# Changing a nanobody against an AraC family regulator

The target is an AraC family transcriptional regulator from Sphingomonadaceae, possibly just one domain of it.

Target sequence: MLETARSALGDGAGRPRGPWLLLLSEVLLLAGKQVEFIHHAERPWSSATFSGSRHTIALAFEGVDAIVEGEALIAALPDHEFTVPGRIVADAAIAAVDHAAGPPARMTVEVELLLLDDC

Starting nanobody, numbered sequentially along the chain: QVQLQESGGGLVQAGGSLRLSCAASGSTSSILGTGWYRQAPGKEREFVAAIYTDGSIYYRDSVKGRFTISRDNAKNTVYLQMNSLKPEDTAVYYCAALSNLGGRYRLYWGQGTQVTVSS

Predicted starting complex, target first:
Amino acid sequence: MLETARSALGDGAGRPRGPWLLLLSEVLLLAGKQVEFIHHAERPWSSATFSGSRHTIALAFEGVDAIVEGEALIAALPDHEFTVPGRIVADAAIAAVDHAAGPPARMTVEVELLLLDDC
Amino acid sequence: QVQLQESGGGLVQAGGSLRLSCAASGSTSSILGTGWYRQAPGKEREFVAAIYTDGSIYYRDSVKGRFTISRDNAKNTVYLQMNSLKPEDTAVYYCAALSNLGGRYRLYWGQGTQVTVSS
Repeated sequence: MLETARSALGDGAGRPRGPWLLLLSEVLLLAGKQVEFIHHAERPWSSATFSGSRHTIALAFEGVDAIVEGEALIAALPDHEFTVPGRIVADAAIAAVDHAAGPPARMTVEVELLLLDDC
Repeated sequence: QVQLQESGGGLVQAGGSLRLSCAASGSTSSILGTGWYRQAPGKEREFVAAIYTDGSIYYRDSVKGRFTISRDNAKNTVYLQMNSLKPEDTAVYYCAALSNLGGRYRLYWGQGTQVTVSS
């Protein structure tokens, strides 16, 4: 159980960074009301031409109704237009989906987002 | 555990101004940031502006320079001053608060306030 440890870089133990919290808010909007946030991780990312960050957001959906909402997130994420001022969201993808049989049934979803600094 | 109440919506002519208020109650010390989203009929809910407890502020590009978000910590209230309103700003405006209580991240919503800008 590492959810609080991985969140500690961006939650109440220190000052949260606004851009990742805005990203999380946008993901939670798509995921519906029954989602559980597990953790967020951010890694620097660069290429020869661009710089930015890669974000991983792990979510859980427990029970049949929550899992339906999670399936809607999976369908909507690739086409969602993220608004992150000062950044370009160059990629938004479902990196992993894991199912655990019940009761209750549980689905975990890992979202990966690539943010580029807007030059 | 966080309740949000919007006020200040209404009908205004293009070029006019409105000030929206979002009063928070309940576990307000857990709020990491408060923002505004809007939803026009038949469209997805879209980000407008947000203010975080570390003082960072973000605006959707189409409202930057026209809208100003601010916070009164003593009243647990966030304001959205909307100037130079256009018919395209017509929407239901929702207040949203991102809360972290004991590692549990939640997005709380108000019930919305209608803003209608006539040409």

All structures and outcomes here are computed predictions, and none has been checked by experiment.

1. The first variant changes the binder's Tyr58 to Asn, in CDR2, where the tyrosine rests against target Pro85. Given this change, the model expects much weaker binding than for the starting design. Asn58 touches target Leu22 and Pro85, but binder Tyr37 loses its hydrogen bond to target Glu26. A small amide probably covers this nonpolar patch less well than a ring. Tyr58 stays.

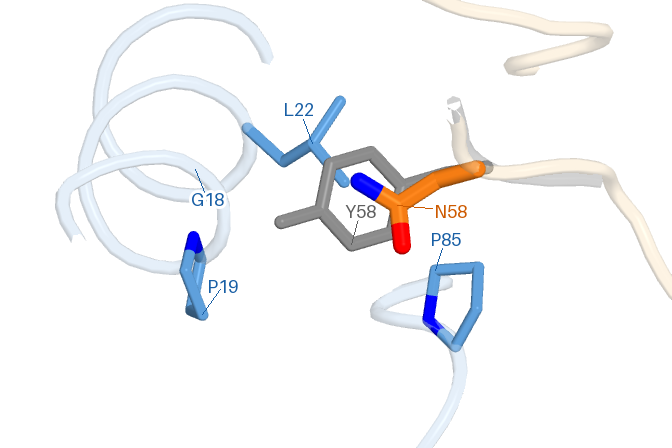
Tyr58 to Asn near target Gly18, Pro19, Leu22 and Pro85, with the old side chain gray, the new one orange and target residues blue. Each close-up shows one of several predicted models, with close polar atoms joined by dashes; only those that persist from model to model count as bonds in the text.

2. This variant pairs Ser56 to Asn in CDR2 with Leu107 to Lys in CDR3. The serine has no steady contact, while the leucine lies against target Ser25 and Leu28. Together the changes are predicted to strongly disfavor binding, and both are dropped. The model cannot place the binder reliably. A charge beside target Leu28 may be costly, though the two effects cannot be separated.

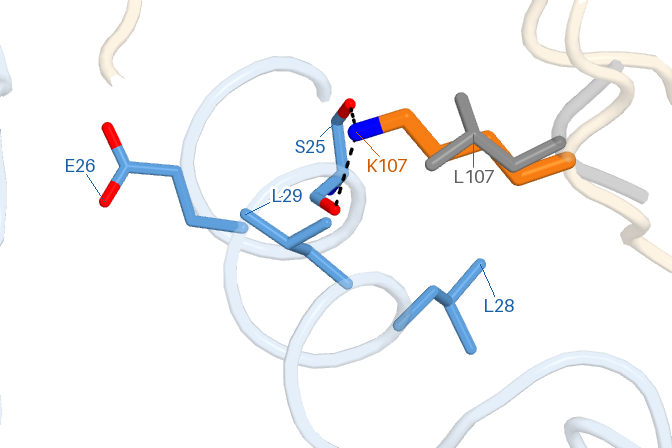
Leu107 to Lys, with target Ser25, Glu26, Leu28 and Leu29.

3. Next come Leu32 to Asn in CDR1 and Tyr105 to Trp in CDR3. The leucine touches target Leu21, and the tyrosine meets target Trp20, Leu24 and Phe37. Predicted affinity stays about level, so the starting design stands. Trp105 keeps the tyrosine's partners and adds target Leu21, but Asn32 has no steady contact and binder Leu98 loses target Leu24. Gains and losses may cancel.

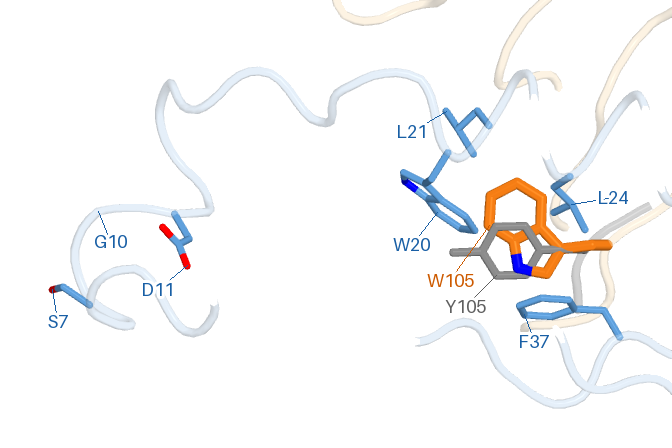
Tyr105 to Trp, with target residues including Trp20, Leu21, Leu24 and Phe37.

4. Changing Leu32 to Tyr puts a ring where the binder's leucine meets target Leu21. The model expects diminished binding, and the change is set aside. Despite its size, Tyr32 finds no lasting partner, which suggests that the ring fits this spot poorly.

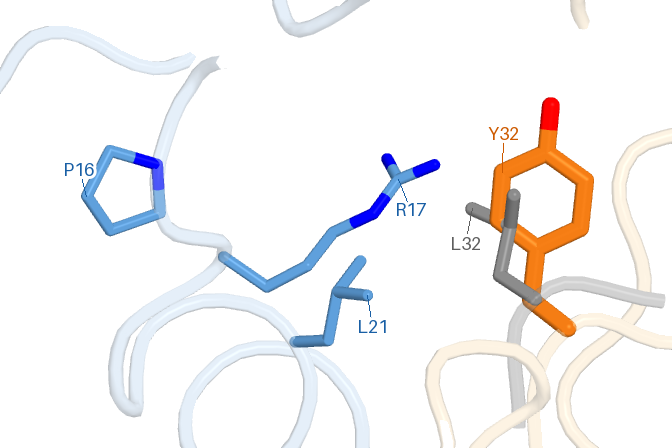
Leu32 to Tyr, with target Pro16, Arg17 and Leu21.

5. In CDR3, Arg106 to Lys replaces a residue that hydrogen bonds to the backbone of target Val35. The predicted influence on binding is roughly neutral, and the starting design remains the best so far. Lys106 only grazes target Leu28, Lys33 and Val35, while binder Tyr37 gains packing against target Glu26. The arginine's hydrogen bond appears dispensable.

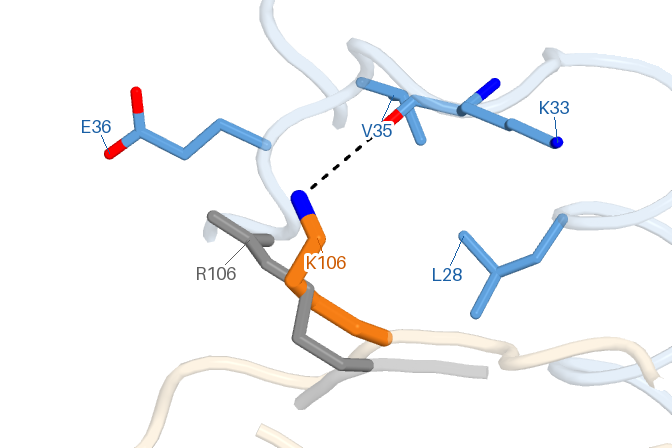
Arg106 to Lys, with target Leu28, Lys33, Val35 and Glu36.

6. Leu32 to Asp places an acid where CDR1 touches target Leu21. Predicted affinity improves, making this the best design so far. Asp32 forms a salt bridge with target Arg17, and binder Tyr105 gains contact with target Leu21. Charge pairing is the likely reason, since neither the similarly sized asparagine nor tyrosine finds a steady partner here.

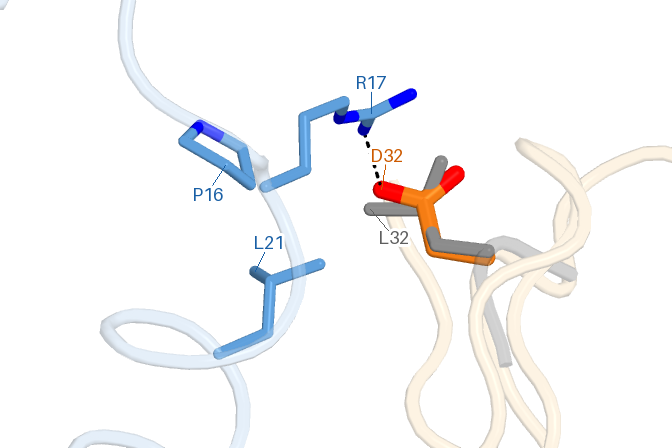
Leu32 to Asp, with target Pro16, Arg17 and Leu21.

7. This variant combines Asp32 to Leu with Leu101 to Arg in CDR3. The aspartate pairs with target Arg17, whereas Leu101 has no steady contact. Given both changes, the model expects weaker binding, and neither is kept. Leu32 only brushes target Leu21, and Arg101 finds no partner. Binder Tyr52 and Tyr105 also lose target Gly18 and Leu21, respectively. The missing salt bridge is a plausible cause, though this pair does not isolate it.

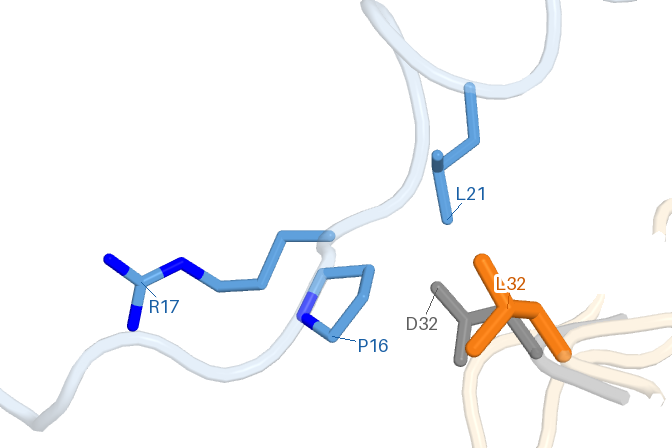
Asp32 to Leu, with target Pro16, Arg17 and Leu21.

8. Two binder tyrosines change together, Tyr58 to Phe and Tyr105 to Met. In the best design so far, the first covers target Gly18, Pro19, Leu22 and Pro85, and the second target Trp20, Leu21, Leu24 and Phe37. The pair is predicted to disfavor binding, so both tyrosines stay. Phe58 loses target Gly18 and Pro19, Met105 loses target Leu21, and binder Tyr52 loses target Gly18. Reduced packing may outweigh a new hydrogen bond from binder Arg106 to the backbone of target Lys33, but neither change can be blamed alone.

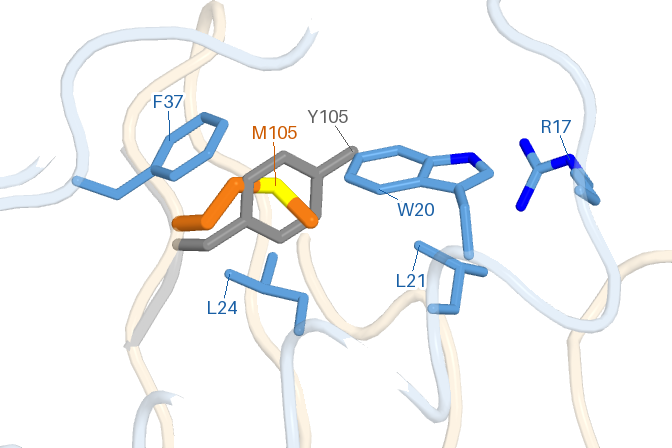
Tyr105 to Met, with target Arg17, Trp20, Leu21, Leu24 and Phe37.

9. Leu98 to Gly removes a CDR3 side chain that sits against target Leu21. Predicted affinity falls far below that of the best design so far, and Leu98 is retained. No dependable arrangement of the complex emerges. Glycine probably leaves a gap against the target's helix and may also loosen the loop.

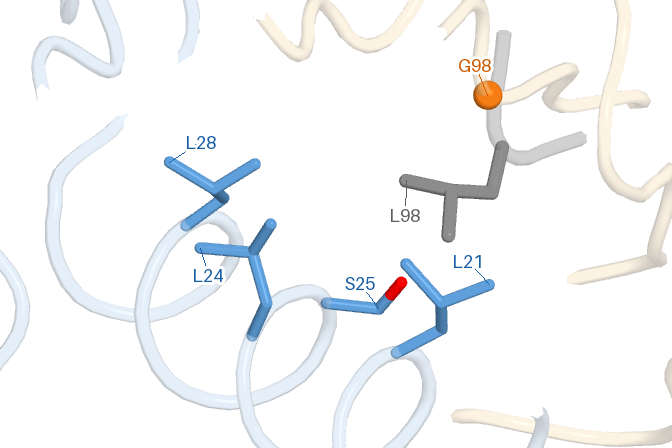
Leu98 to Gly, with target Leu21, Leu24, Ser25 and Leu28.

10. Leu98 to Asn swaps the same neighbor of target Leu21 for a polar residue of similar size. The model expects greatly diminished binding, so the leucine again stays. The binder cannot be positioned with confidence. Taken with the glycine result, this suggests that filling the space is not enough and that the side chain must also be nonpolar.

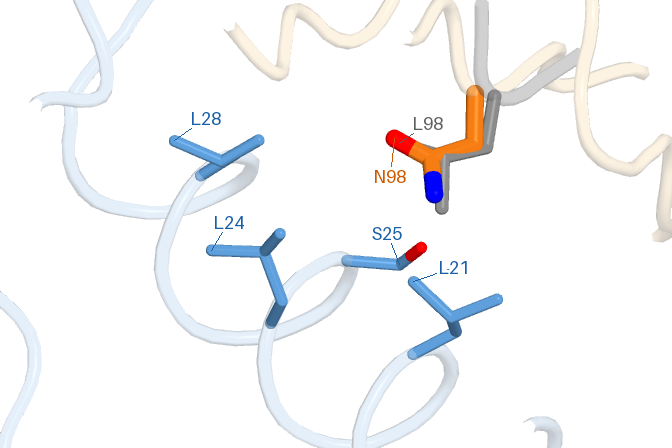
Leu98 to Asn, with target Leu21, Leu24, Ser25 and Leu28.

11. Tyr59 to Thr in CDR2 accompanies Arg106 to Lys. At this stage the tyrosine only skims target Pro85, and the arginine skims target Leu28 and Lys33. The combination is predicted to favor binding, and both changes carry forward. The new residues make the same faint contacts, which leaves the gain unexplained. Lys106 alone is neutral in variant 5, hinting at a role for Thr59, but that comparison uses a design without Asp32.

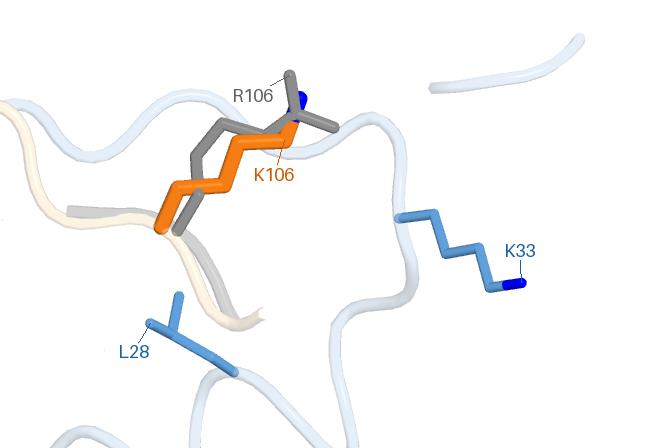
Arg106 to Lys, with target Leu28 and Lys33.

12. Leu101 to Arg now comes alone, at a CDR3 position with no steady hold on the target. Predicted affinity is about unchanged, and the change is not adopted. Arg101 makes no lasting contact either, which probably explains the tolerance. This also points to the removal of Asp32 as the likelier cause of the loss in variant 7.

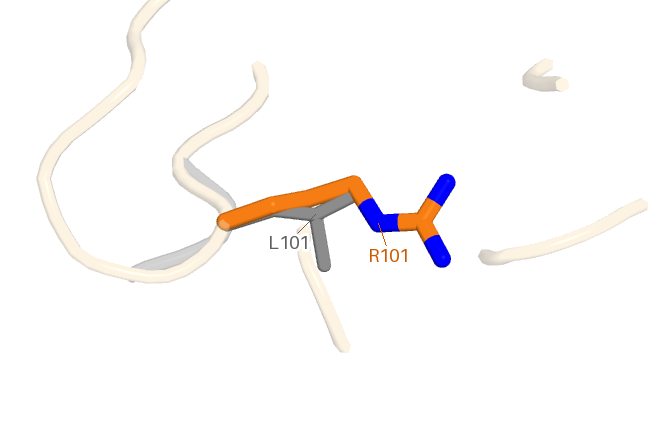
Leu101 to Arg, with no target residue near enough to be drawn.

13. Ser56 to Tyr and Leu107 to Tyr add two rings to the binder. The serine lightly touches target Gly18, and the leucine rests on target Ser25 and Leu28. Given these changes, the model expects far weaker binding, and both are discarded. It finds no reliable placement for the binder. Either ring might crowd the helix. As in variant 2, the two positions change together, so the responsible one is unknown.

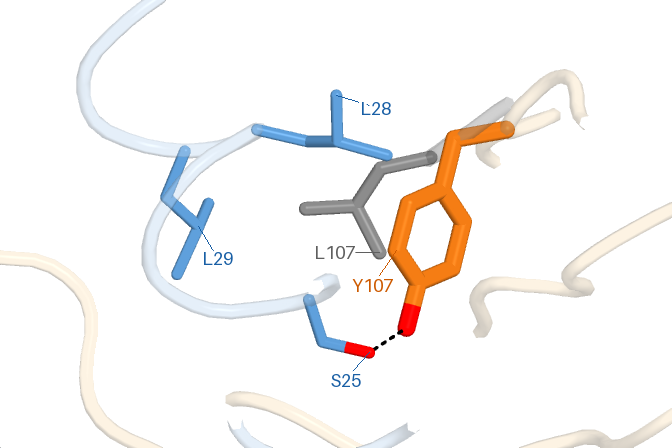
Leu107 to Tyr, with target Ser25, Leu28 and Leu29.

14. Tyr52 to Val shortens a CDR2 side chain that lies across target Gly18, Leu21 and Leu22. Predicted affinity rises, and this becomes the best design so far. Val52 keeps only target Leu21, which binder Tyr105 no longer reaches. These lost contacts do not explain the gain, although a compact side chain may let the helix settle more comfortably.

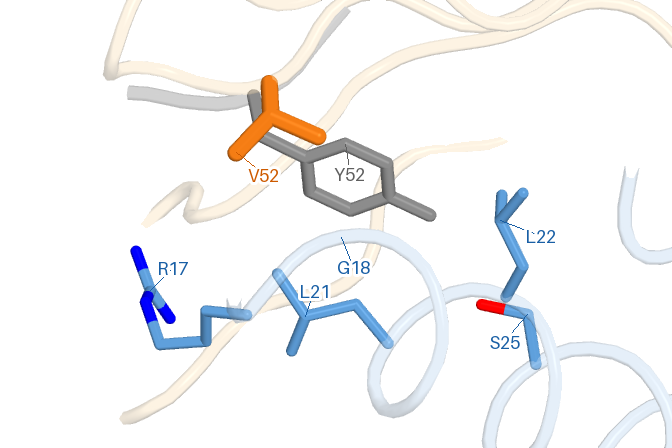
Tyr52 to Val, with target Arg17, Gly18, Leu21, Leu22 and Ser25.

15. Asp32 to Tyr replaces the CDR1 acid that pairs with target Arg17 and now also leans on target Leu21. The change is predicted to disfavor binding sharply, so Asp32 stays. The modelled complex is too uncertain to assign contacts. Tyrosine cannot form the salt bridge, and variant 4 suggests that its ring is also a poor fit here.

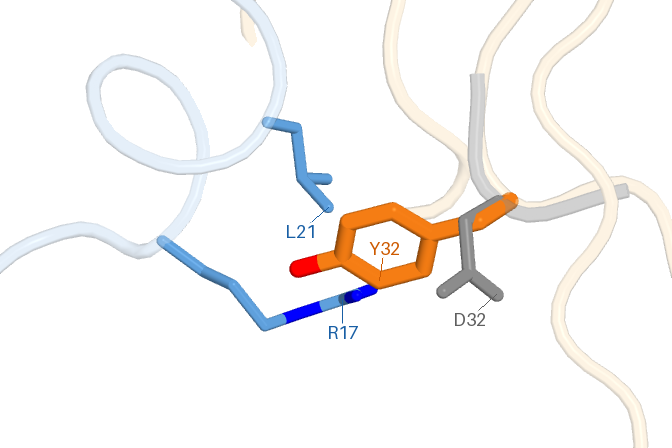
Asp32 to Tyr, laid onto the earlier design's pose, with target Arg17 and Leu21.

16. Leu98 to Ile moves the branch point of a binder side chain that meets target Leu21 and Leu24. Predicted affinity is roughly retained, and the design keeps its leucine. Ile98 touches the same two residues. Set beside glycine and asparagine, it suggests that nonpolar bulk matters more here than exact shape.

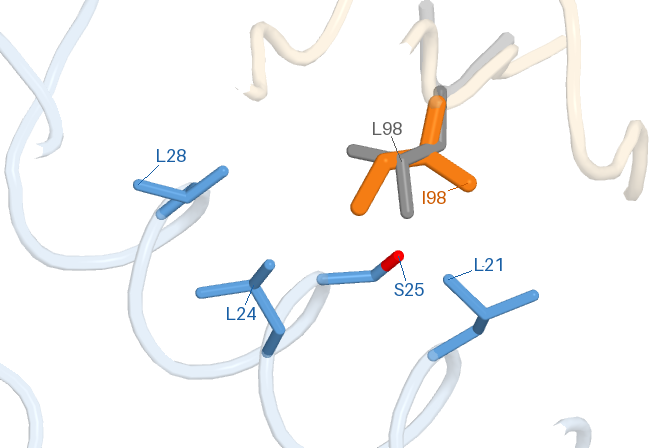
Leu98 to Ile, with target Leu21, Leu24, Ser25 and Leu28.

The best design overall is variant 14, which carries Leu32 to Asp, Tyr52 to Val, Tyr59 to Thr and Arg106 to Lys. It is predicted to bind far better than the starting design, and its interface is modelled with confidence.

Final sequence: QVQLQESGGGLVQAGGSLRLSCAASGSTSSIDGTGWYRQAPGKEREFVAAIVTDGSIYTRDSVKGRFTISRDNAKNTVYLQMNSLKPEDTAVYYCAALSNLGGRYKLYWGQGTQVTVSS

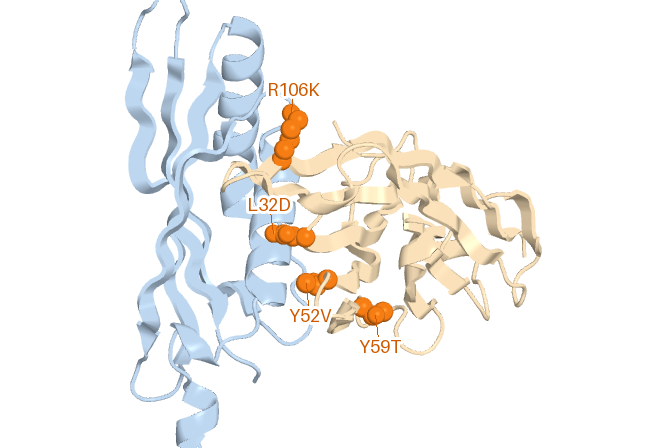
The whole final complex, with the target pale blue, the binder pale orange and the side chains that differ from the start as orange spheres.

Against this target, the predictions favor a binder that covers the nonpolar side chains of the helix running from Arg17 to Leu29 and offers an acid to Arg17. On the binder, that means Asp at position 32, Leu or Ile at 98, and the compact Val in preference to Tyr at 52. The favored design also keeps Tyr58 against target Gly18, Pro19, Leu22 and Pro85, Tyr105 against target Trp20, Leu24 and Phe37, and Leu107 against target Ser25 and Leu28, though positions 105 and 107 are never changed alone. Binder Thr59 and Lys106 are favored as a pair, and in the final model the lysine hydrogen bonds to the backbone of target Lys33.

The binder's framework, never varied here, supplies the rest of the modelled interface. Its Tyr37, Arg45 and Trp109 gather around target Leu29, and its Phe47 covers target Leu22, Thr83 and Pro85. Its Tyr37, Glu44 and Arg60 hydrogen bond to target Glu26, His80 and Thr83, respectively.

The predictions disfavor Tyr at binder position 32, Asn at 58, and Gly or Asn at 98. They also disfavor Phe58 with Met105, Asn56 with Lys107, and tyrosines at both 56 and 107. Arg at 101, which has no steady contact with the target, brings no predicted benefit.